# Designing a minibinder for a STAS/SEC14 domain protein

The target is a STAS/SEC14 domain-containing protein from Myxococcota, possibly one domain of a longer chain.

Target sequence: MSSHDQPPITVEERGELLITTYYGAATDAQYRAHLEEMDALVESNLRDSSRRWAVIVDASRWLKSTARQRQMHAEWMKRHEEMMRGRTAGIAFVIESALVRGGLTAVLWLAPLPCPHVVVKTLDDAIVWCEQKLCEMRMSAAR

The site lies mainly between two helical stretches of the target, one bearing Arg70, Met77 and Glu81, the other running from Leu99 to Leu110. Phe93 sits on a strand, and a loop contributes Leu113 and Pro114.

The starting binder, 70 residues long: SSKSKSYFRGLFFFWIVLNNFDDDDDEENLDLLKEYFDDEEIERYFSVLIKRGVITENNSLVRLFRRRRR

A model of the two together, with the target as the first chain:
Amino acid sequence: MSSHDQPPITVEERGELLITTYYGAATDAQYRAHLEEMDALVESNLRDSSRRWAVIVDASRWLKSTARQRQMHAEWMKRHEEMMRGRTAGIAFVIESALVRGGLTAVLWLAPLPCPHVVVKTLDDAIVWCEQKLCEMRMSAAR
Amino acid sequence: SSKSKSYFRGLFFFWIVLNNFDDDDDEENLDLLKEYFDDEEIERYFSVLIKRGVITENNSLVRLFRRRRR
Repeated sequence: MSSHDQPPITVEERGELLITTYYGAATDAQYRAHLEEMDALVESNLRDSSRRWAVIVDASRWLKSTARQRQMHAEWMKRHEEMMRGRTAGIAFVIESALVRGGLTAVLWLAPLPCPHVVVKTLDDAIVWCEQKLCEMRMSAAR
Repeated sequence: SSKSKSYFRGLFFFWIVLNNFDDDDDEENLDLLKEYFDDEEIERYFSVLIKRGVITENNSLVRLFRRRRR
């Protein structure tokens, strides 16, 4: 790890929430390790067919990524997108800049994600929204 | 179409374009975009982001794309 006090990308599993936080720029090795951690979380969730989750991507401190990191992440998502379609209650992006939020929202109108999604200003707003989506998914499954 | 289909392609469009500031290989980034999007889509999405002020027409990736497309 290049930082002993704060890794540049963290993943926290908080109940049914998977919260990824981007604190700073990562080396390619650190980015690969992050995706491997995500692989383990996905595989763990697959073992329980009733398991569902919501994803929060906290990009408020967004820093530059390398082309290699973007390619690694795209390949990771391609490997997992089919499985994630039925298990993900929603994806919330936390972005401080209203301009950037509006841009992402517009692009996602044109090319939507395979699940409910929202772009919000704060982590608290993301948590509230994601908990609602998990509740909705549980109620739908009970019927 | 021969383009790769991914339900996450819009997110990747935005990520590539937003992160393409000054020092990335624009040809590599454009090739990645073209893996998921045809030229009409790329132009449309660039236009949306320009209209919203997220990027400008002077963006190096936009200029490369439009130069190749003519």

Nothing here is measured in a lab: structures and outcomes alike are computed predictions. Substitutions are always in the binder, and the residues they contact are the target's. Each round builds on, and is compared with, the best design so far.

## The first helix and its flanking loops

Round 1 makes Gly10→Val + Phe12→Tyr + Val54→Ala. Gly10 grazes the target near Leu108, Phe12 rests on His73, Ala74 and Met77, and Val54 on Leu99. Set against the starting design, predicted binding is far inferior. The binder shifts: Val10 meets Leu108, Ala111 and Leu113, Tyr12 keeps only Ala74, and Ala54 hardly reaches Leu99. Added bulk may push the helix out of position.

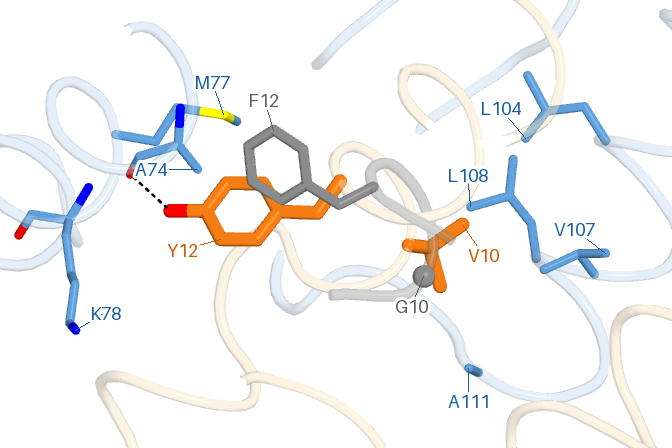
Phe12→Tyr and Gly10→Val near target Ala74, Met77 and Leu108, with old side chains gray, new ones orange and target residues blue. Each close-up shows one of several predicted models, with close polar atoms joined by dashes; a bond that most other predictions lack is treated as absent in the text.

Round 2 tries Gly53→Trp + Val54→Gln, in the loop where Gly53 skims the target's Leu99 and Val54 leans on it. The modelled hold is much weaker, and no reliable complex emerges. Tryptophan may crowd the loop, or polar glutamine may suit the leucine poorly.

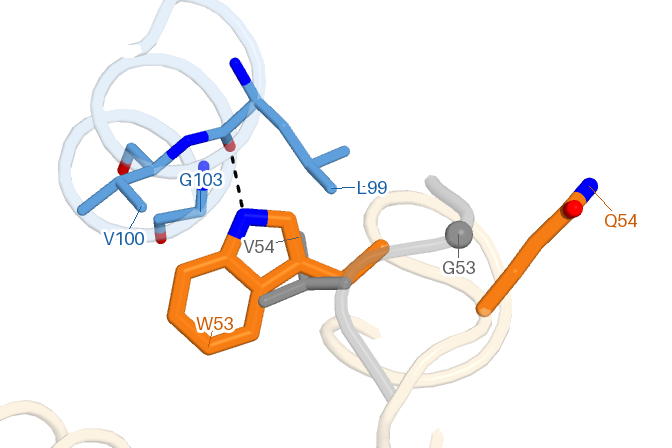
Gly53→Trp and Val54→Gln beside target Leu99, Val100 and Gly103.

Round 3 combines Tyr7→Trp + Leu49→Lys + Arg52→Ala. Tyr7 lies against Glu81, Arg85 and Pro114, its backbone hydrogen-bonded to Glu81; Leu49 covers Gly103 and Val107, and Arg52 touches Ala106. The model estimates sharply diminished binding and cannot place the binder confidently. Lysine on a nonpolar patch is one plausible cause.

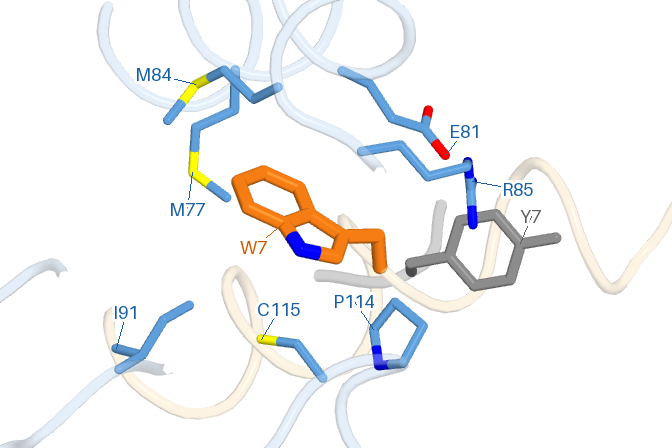
Tyr7→Trp near target Glu81, Arg85 and Pro114.

Round 4 brings Ser6→Asn + Phe14→Glu. Ser6 hydrogen-bonds to the target's Glu81, while Phe14 nestles among Val100, Gly103, Leu104 and Val107. The predicted call is greatly reduced binding, with no dependable pose. Burying a carboxylate among nonpolar groups is probably costly.

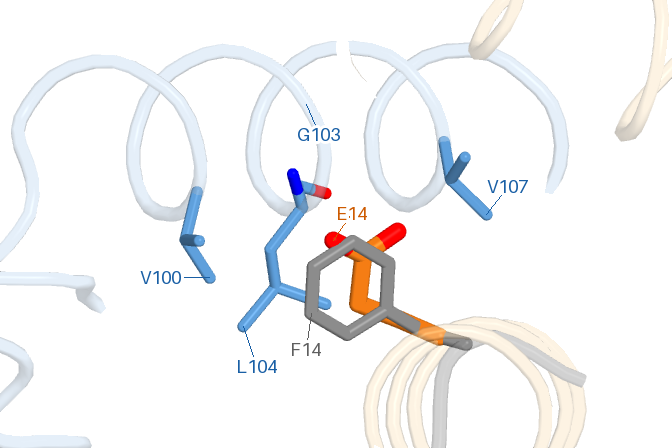
Phe14→Glu among target Val100, Gly103, Leu104 and Val107.

Round 5 pairs Phe14→Ile + Leu32→Lys, changing that same ring and a leucine that brushes the target's Gln71. This renders the modelled binder far less sticky, again without a trustworthy pose. Greasiness alone may not replace a broad, flat ring, although the lysine could also be responsible.

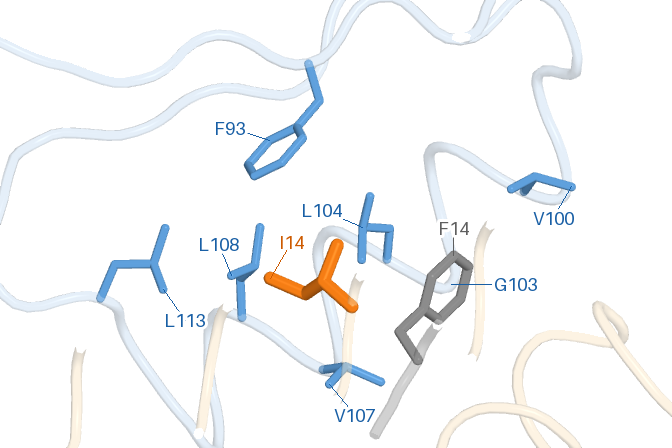
Phe14→Ile near target Val100, Leu104 and Val107.

## Around Phe93, Arg70 and Glu81 of the target

Round 6 makes Leu11→Ile + Asn20→Ser + Asn29→Asp. Leu11 contacts Phe93, Asn20 has no lasting partner, and Asn29 hydrogen-bonds to Arg70. Against the starting design, predicted binding is superior, and all three substitutions carry forward. Ile11 reaches Leu113 as well as Phe93, Ser20 stays free, and Asp29 forms a salt bridge with Arg70. Charge pairing, extra packing or both may explain the gain.

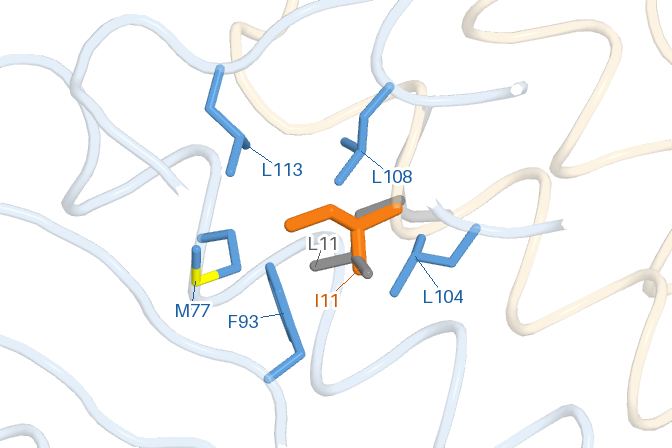
Leu11→Ile beside target Phe93, Leu104 and Leu113.

Round 7 tests Tyr7→Asn + Gly53→Ile. Tyr7 now also hydrogen-bonds to the target's Glu82, and Gly53 still skims Leu99. The computed hold is weaker. Asn7 bonds to Glu81 and keeps Pro114 but gives up Arg85 and Glu82, while Ile53 adds no real contact. Those losses may matter, but the two substitutions cannot be separated.

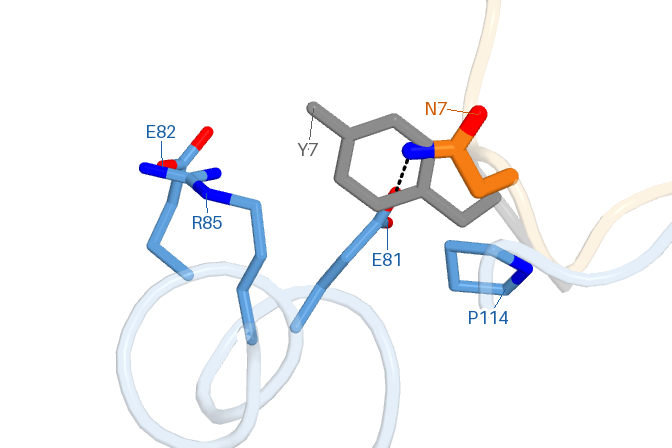
Tyr7→Asn near target Glu81, Glu82, Arg85 and Pro114.

Round 8 introduces Leu18→Met + Asp29→Val. Leu18 sits against the target's Val100, and Asp29 pairs with Arg70. The model estimates much diminished binding. Met18 finds no stable partner and Val29 only grazes Arg70. As in round 6, a negative charge beside this arginine seems useful, though the lost leucine contact may count too.

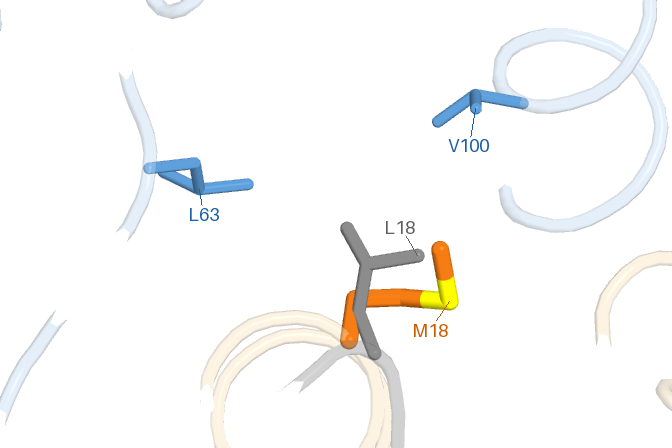
Leu18→Met near target Leu63 and Val100.

Round 9 applies Tyr7→Glu + Phe8→Lys. Tyr7 occupies the target's surface around Glu81, and Phe8 lies on Met77, Glu81 and Leu113. The prediction is a large drop in binding. Both new residues merely brush Pro112, and the binder's Ser6 loses its bond to Glu81. Two charged side chains apparently cannot keep this loop seated.

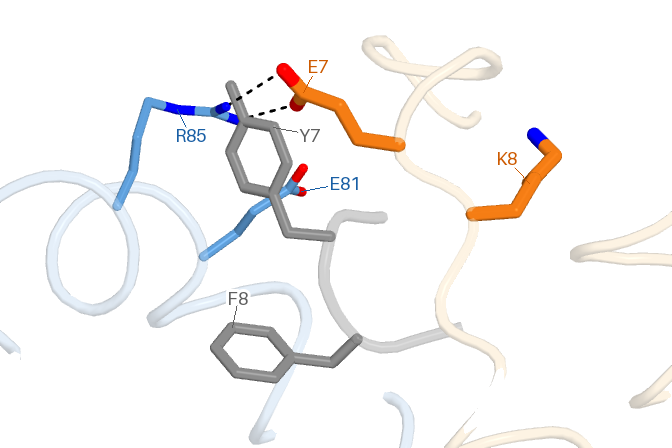
Tyr7→Glu and Phe8→Lys near target Glu81 and Arg85, with the old binder laid onto the new pose.

## The third helix and the central groove

Round 10 makes Tyr45→Leu + Arg52→Leu. Tyr45 rests on Leu110 and Ala111 and hydrogen-bonds to the backbone of Leu110; Arg52 touches Ala106. The modelled binder becomes stickier, and both substitutions are kept. Leu45 trades the hydrogen bond for packing on Val107 and Leu110, and Leu52 lightly skirts Leu99 and Ala106. Elsewhere, the binder's Trp15 gains Tyr31 and Phe37 gains Ala111. Leucines plausibly suit this nonpolar face better.

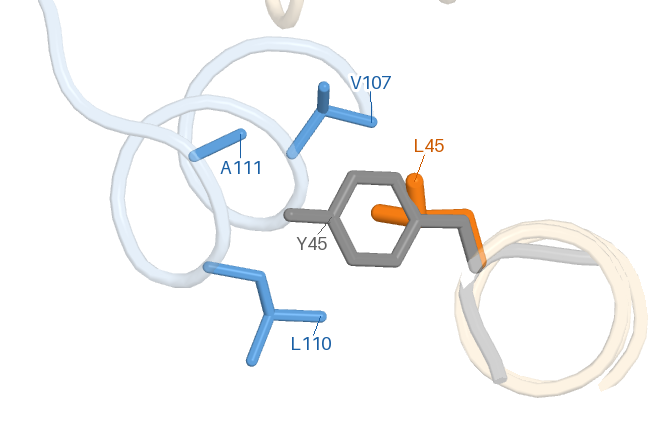
Tyr45→Leu beside target Val107, Leu110 and Ala111.

Round 11 combines Phe8→Ile + Ile11→Met + Phe37→Tyr. Phe8 spans Met77, Glu81, Met84, Leu113 and Pro114; Ile11 contacts Phe93 and Leu104; Phe37 touches Ala111. Beside the best design so far, predicted binding is inferior. Met11 keeps its partners, but Tyr37 loosens and Ile8 moves toward Ala74, Met77 and Lys78. Isoleucine may be too short to bridge to Leu113.

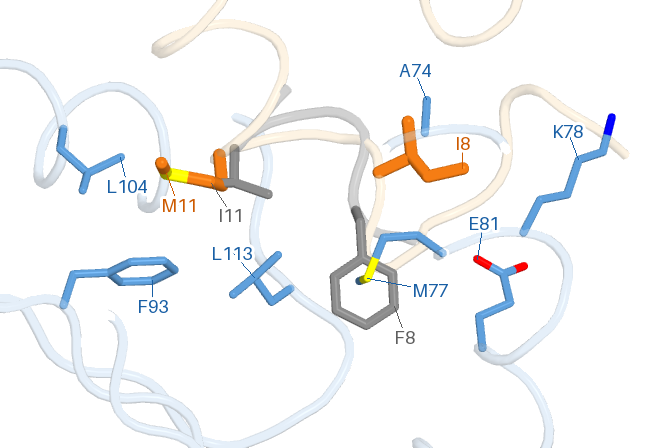
Phe8→Ile and Ile11→Met near target Met77, Phe93 and Leu113.

Round 12 tries Phe12→Tyr + Phe14→Lys + Glu35→Arg. The two rings lie on opposite walls of the site, by the target's Met77 and Val107, while Glu35 grazes Lys78. The predicted hold is far weaker. The binder shifts, putting Tyr12 on Arg70, Lys14 against Phe93 and Leu104, and Arg35 near Gln71. A buried charge is a likely culprit, though Tyr12 also accompanies the shift in round 1.

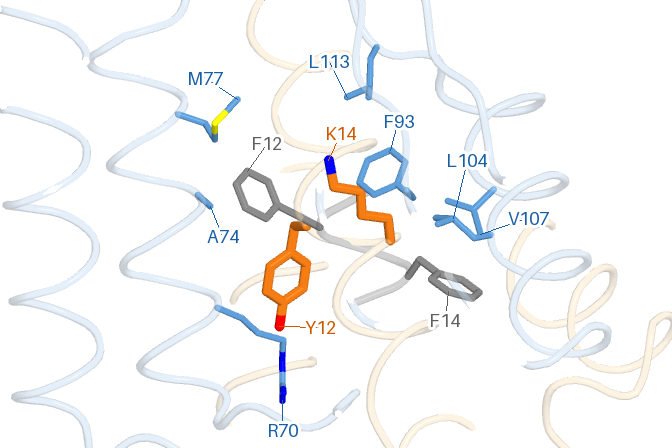
Phe14→Lys and Phe12→Tyr near target Arg70, Phe93 and Leu104.

Round 13 makes Tyr7→Phe + Phe12→Trp + Phe14→Ser, changing the rings against the target's Glu81, Met77 and Val107, respectively. The model estimates diminished binding. Phe7 and Trp12 preserve their predecessors' contacts, whereas Ser14 scarcely reaches Leu104 and Val107. The vacated space at position 14 is the most natural explanation.

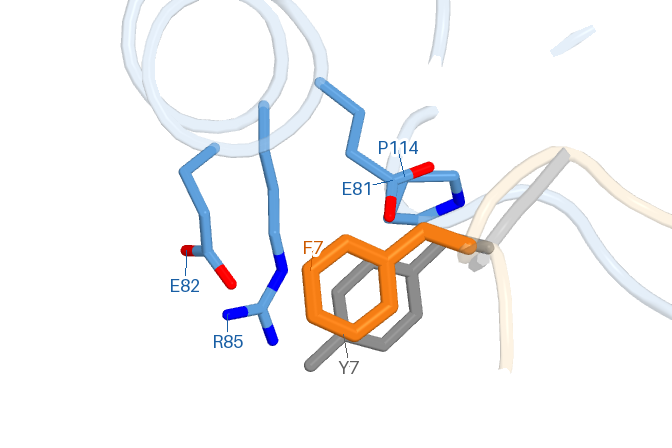
Tyr7→Phe near target Glu81, Arg85 and Pro114.

## The binder's N-terminal loop and its neighbors

Round 14 pairs Phe8→Tyr + Phe21→Asp. Phe8 stretches from the target's Met77 to Pro114, and Phe21 has no consistent contact. The predicted call is enhanced binding, and both substitutions carry forward. Tyr8 keeps all the old partners but Met84, Asp21 approaches Lys64, and the binder's Tyr7 regains a bond to Glu82. Replacing an idle greasy ring with an acid near a lysine may help, but the contacts do not settle it.

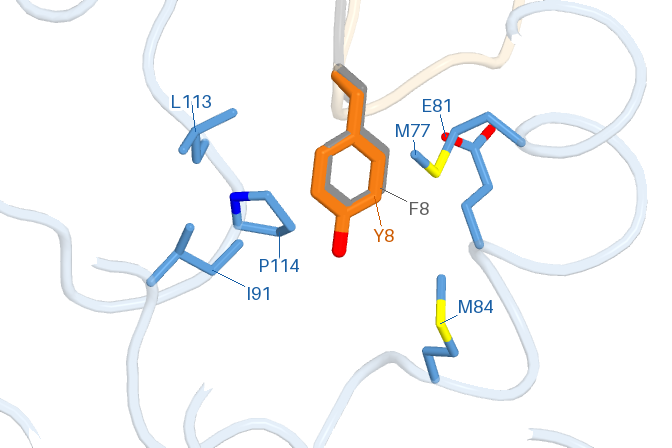
Phe8→Tyr among target Met77, Glu81, Leu113 and Pro114.

Round 15 tests Tyr8→Phe + Phe12→Ile. Tyr8 covers Met77, Glu81, Leu113 and Pro114, and Phe12 covers His73, Ala74 and Met77. The modelled binder is about as sticky as before, so neither substitution is adopted. Phe8 loses only Pro114 and Ile12 only His73. This suggests that the hydroxyl at position 8 is dispensable and that position 12 need not be aromatic.

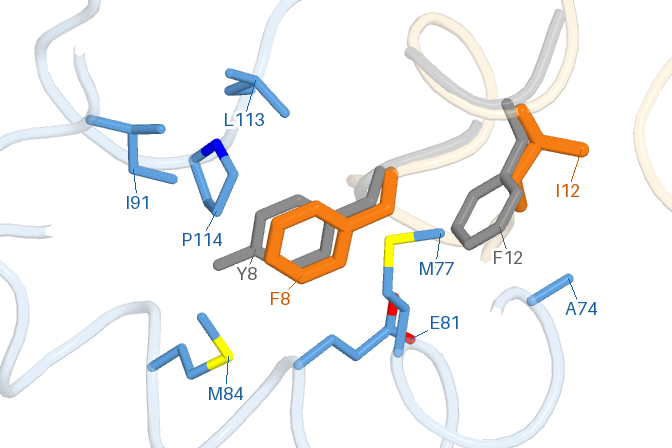
Tyr8→Phe and Phe12→Ile near target Ala74, Met77 and Leu113.

Round 16 brings Tyr8→Leu + Asp21→Ser + Glu35→Asp. Tyr8 bridges the target's Met77 and Leu113, Asp21 brushes Lys64, and Glu35 now forms a salt bridge with Lys78. Compared with the best design so far, computed binding is inferior. Leu8 retains only Met77 and Glu81, and Ser21 and Asp35 have no stable partners. Shorter reach at positions 8 and 35 may be the cost.

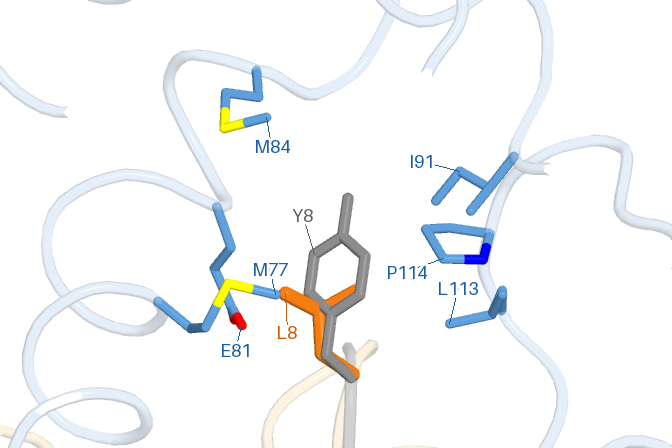
Tyr8→Leu near target Met77, Glu81 and Leu113.

Round 17 applies Tyr7→Pro + Ile11→Leu. Tyr7 hydrogen-bonds to Glu81, Glu82 and Arg85 and touches Pro114, while Ile11 contacts Phe93, Leu104 and Leu113. The predicted hold is essentially unchanged, and the best design so far stands. Pro7 rests on Glu81 and Pro114 without hydrogen bonds, and Leu11 keeps just Phe93. The contacts do not explain this tolerance; perhaps proline compensates by stiffening the loop.

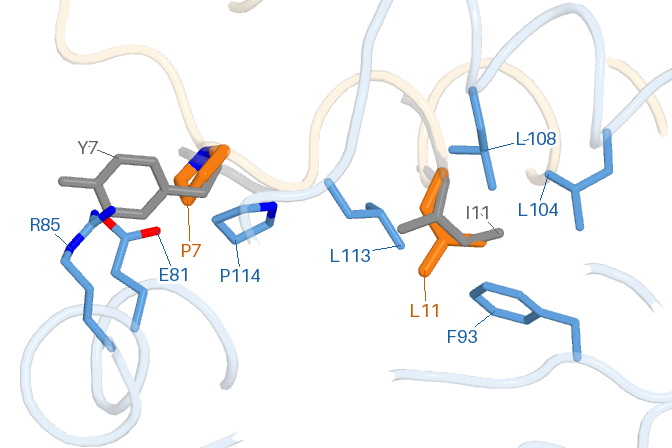
Tyr7→Pro and Ile11→Leu near target Glu81, Phe93 and Pro114.

## The target's Leu99 to Leu110 face

Round 18 makes Leu45→Arg + Val54→Ile. Leu45 lies on Val107 and Leu110, and Val54 on Leu99. The model estimates greatly diminished binding. Ile54 adds Gly103, while Arg45 touches Leu110 and bonds to its backbone but loses Val107. Like the earlier tyrosine, arginine may gain less from that bond than it forfeits in packing, though Ile54 could contribute.

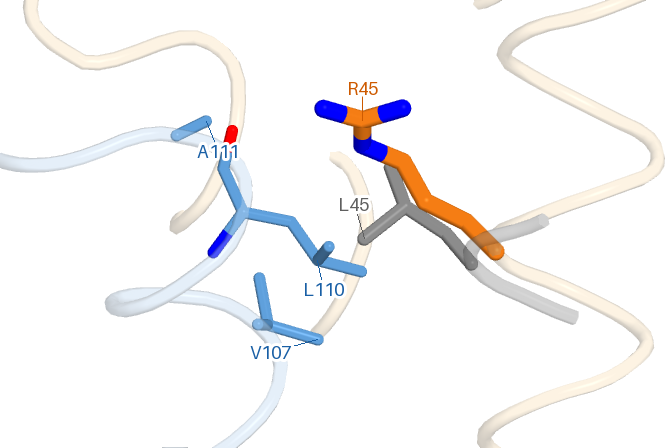
Leu45→Arg beside target Val107, Leu110 and Ala111.

## What this target wants

The best design overall comes from round 14 and carries Phe8→Tyr + Leu11→Ile + Asn20→Ser + Phe21→Asp + Asn29→Asp + Tyr45→Leu + Arg52→Leu. It is predicted to bind far better than the start, with a confidently modelled interface.

Final sequence: SSKSKSYYRGIFFFWIVLNSDDDDDDEEDLDLLKEYFDDEEIERLFSVLIKLGVITENNSLVRLFRRRRR

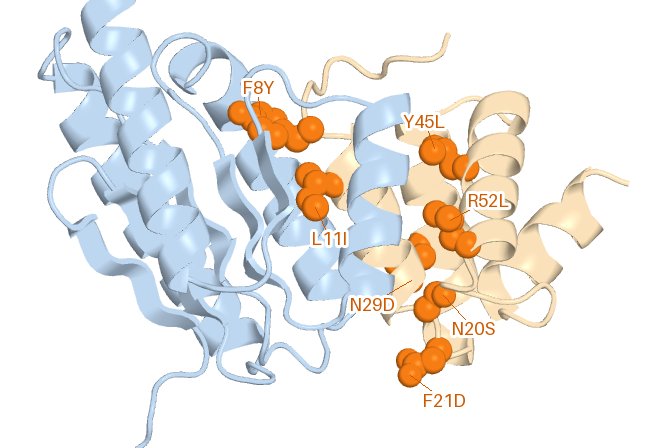
The final complex, with the target pale blue, the binder pale orange and side chains that differ from the start as orange spheres.

Because every round changes several residues, lessons about single positions remain inferences. The predictions favor a nonpolar core: phenylalanine at binder position 14, phenylalanine or tyrosine at 8, isoleucine or leucine at 11, and phenylalanine or isoleucine at 12. Position 7 accepts tyrosine or proline. The binder's Leu45, Leu49 and Val54 cover the target's Leu99 to Leu110 face. Its Trp15 and Asn19, which hydrogen-bond to the target's Ser65, are central but untested.

At the rim, the predictions favor acids facing the target's basic residues: Asp25 and Asp29 against Arg70, and Glu35 against Lys78. They disfavor charges at binder positions 8, 14, 45 and 49, smaller side chains at 8 and 14, and tyrosine at 12. Keep the groove filled with well-fitting nonpolar side chains, and leave the charges at its edge.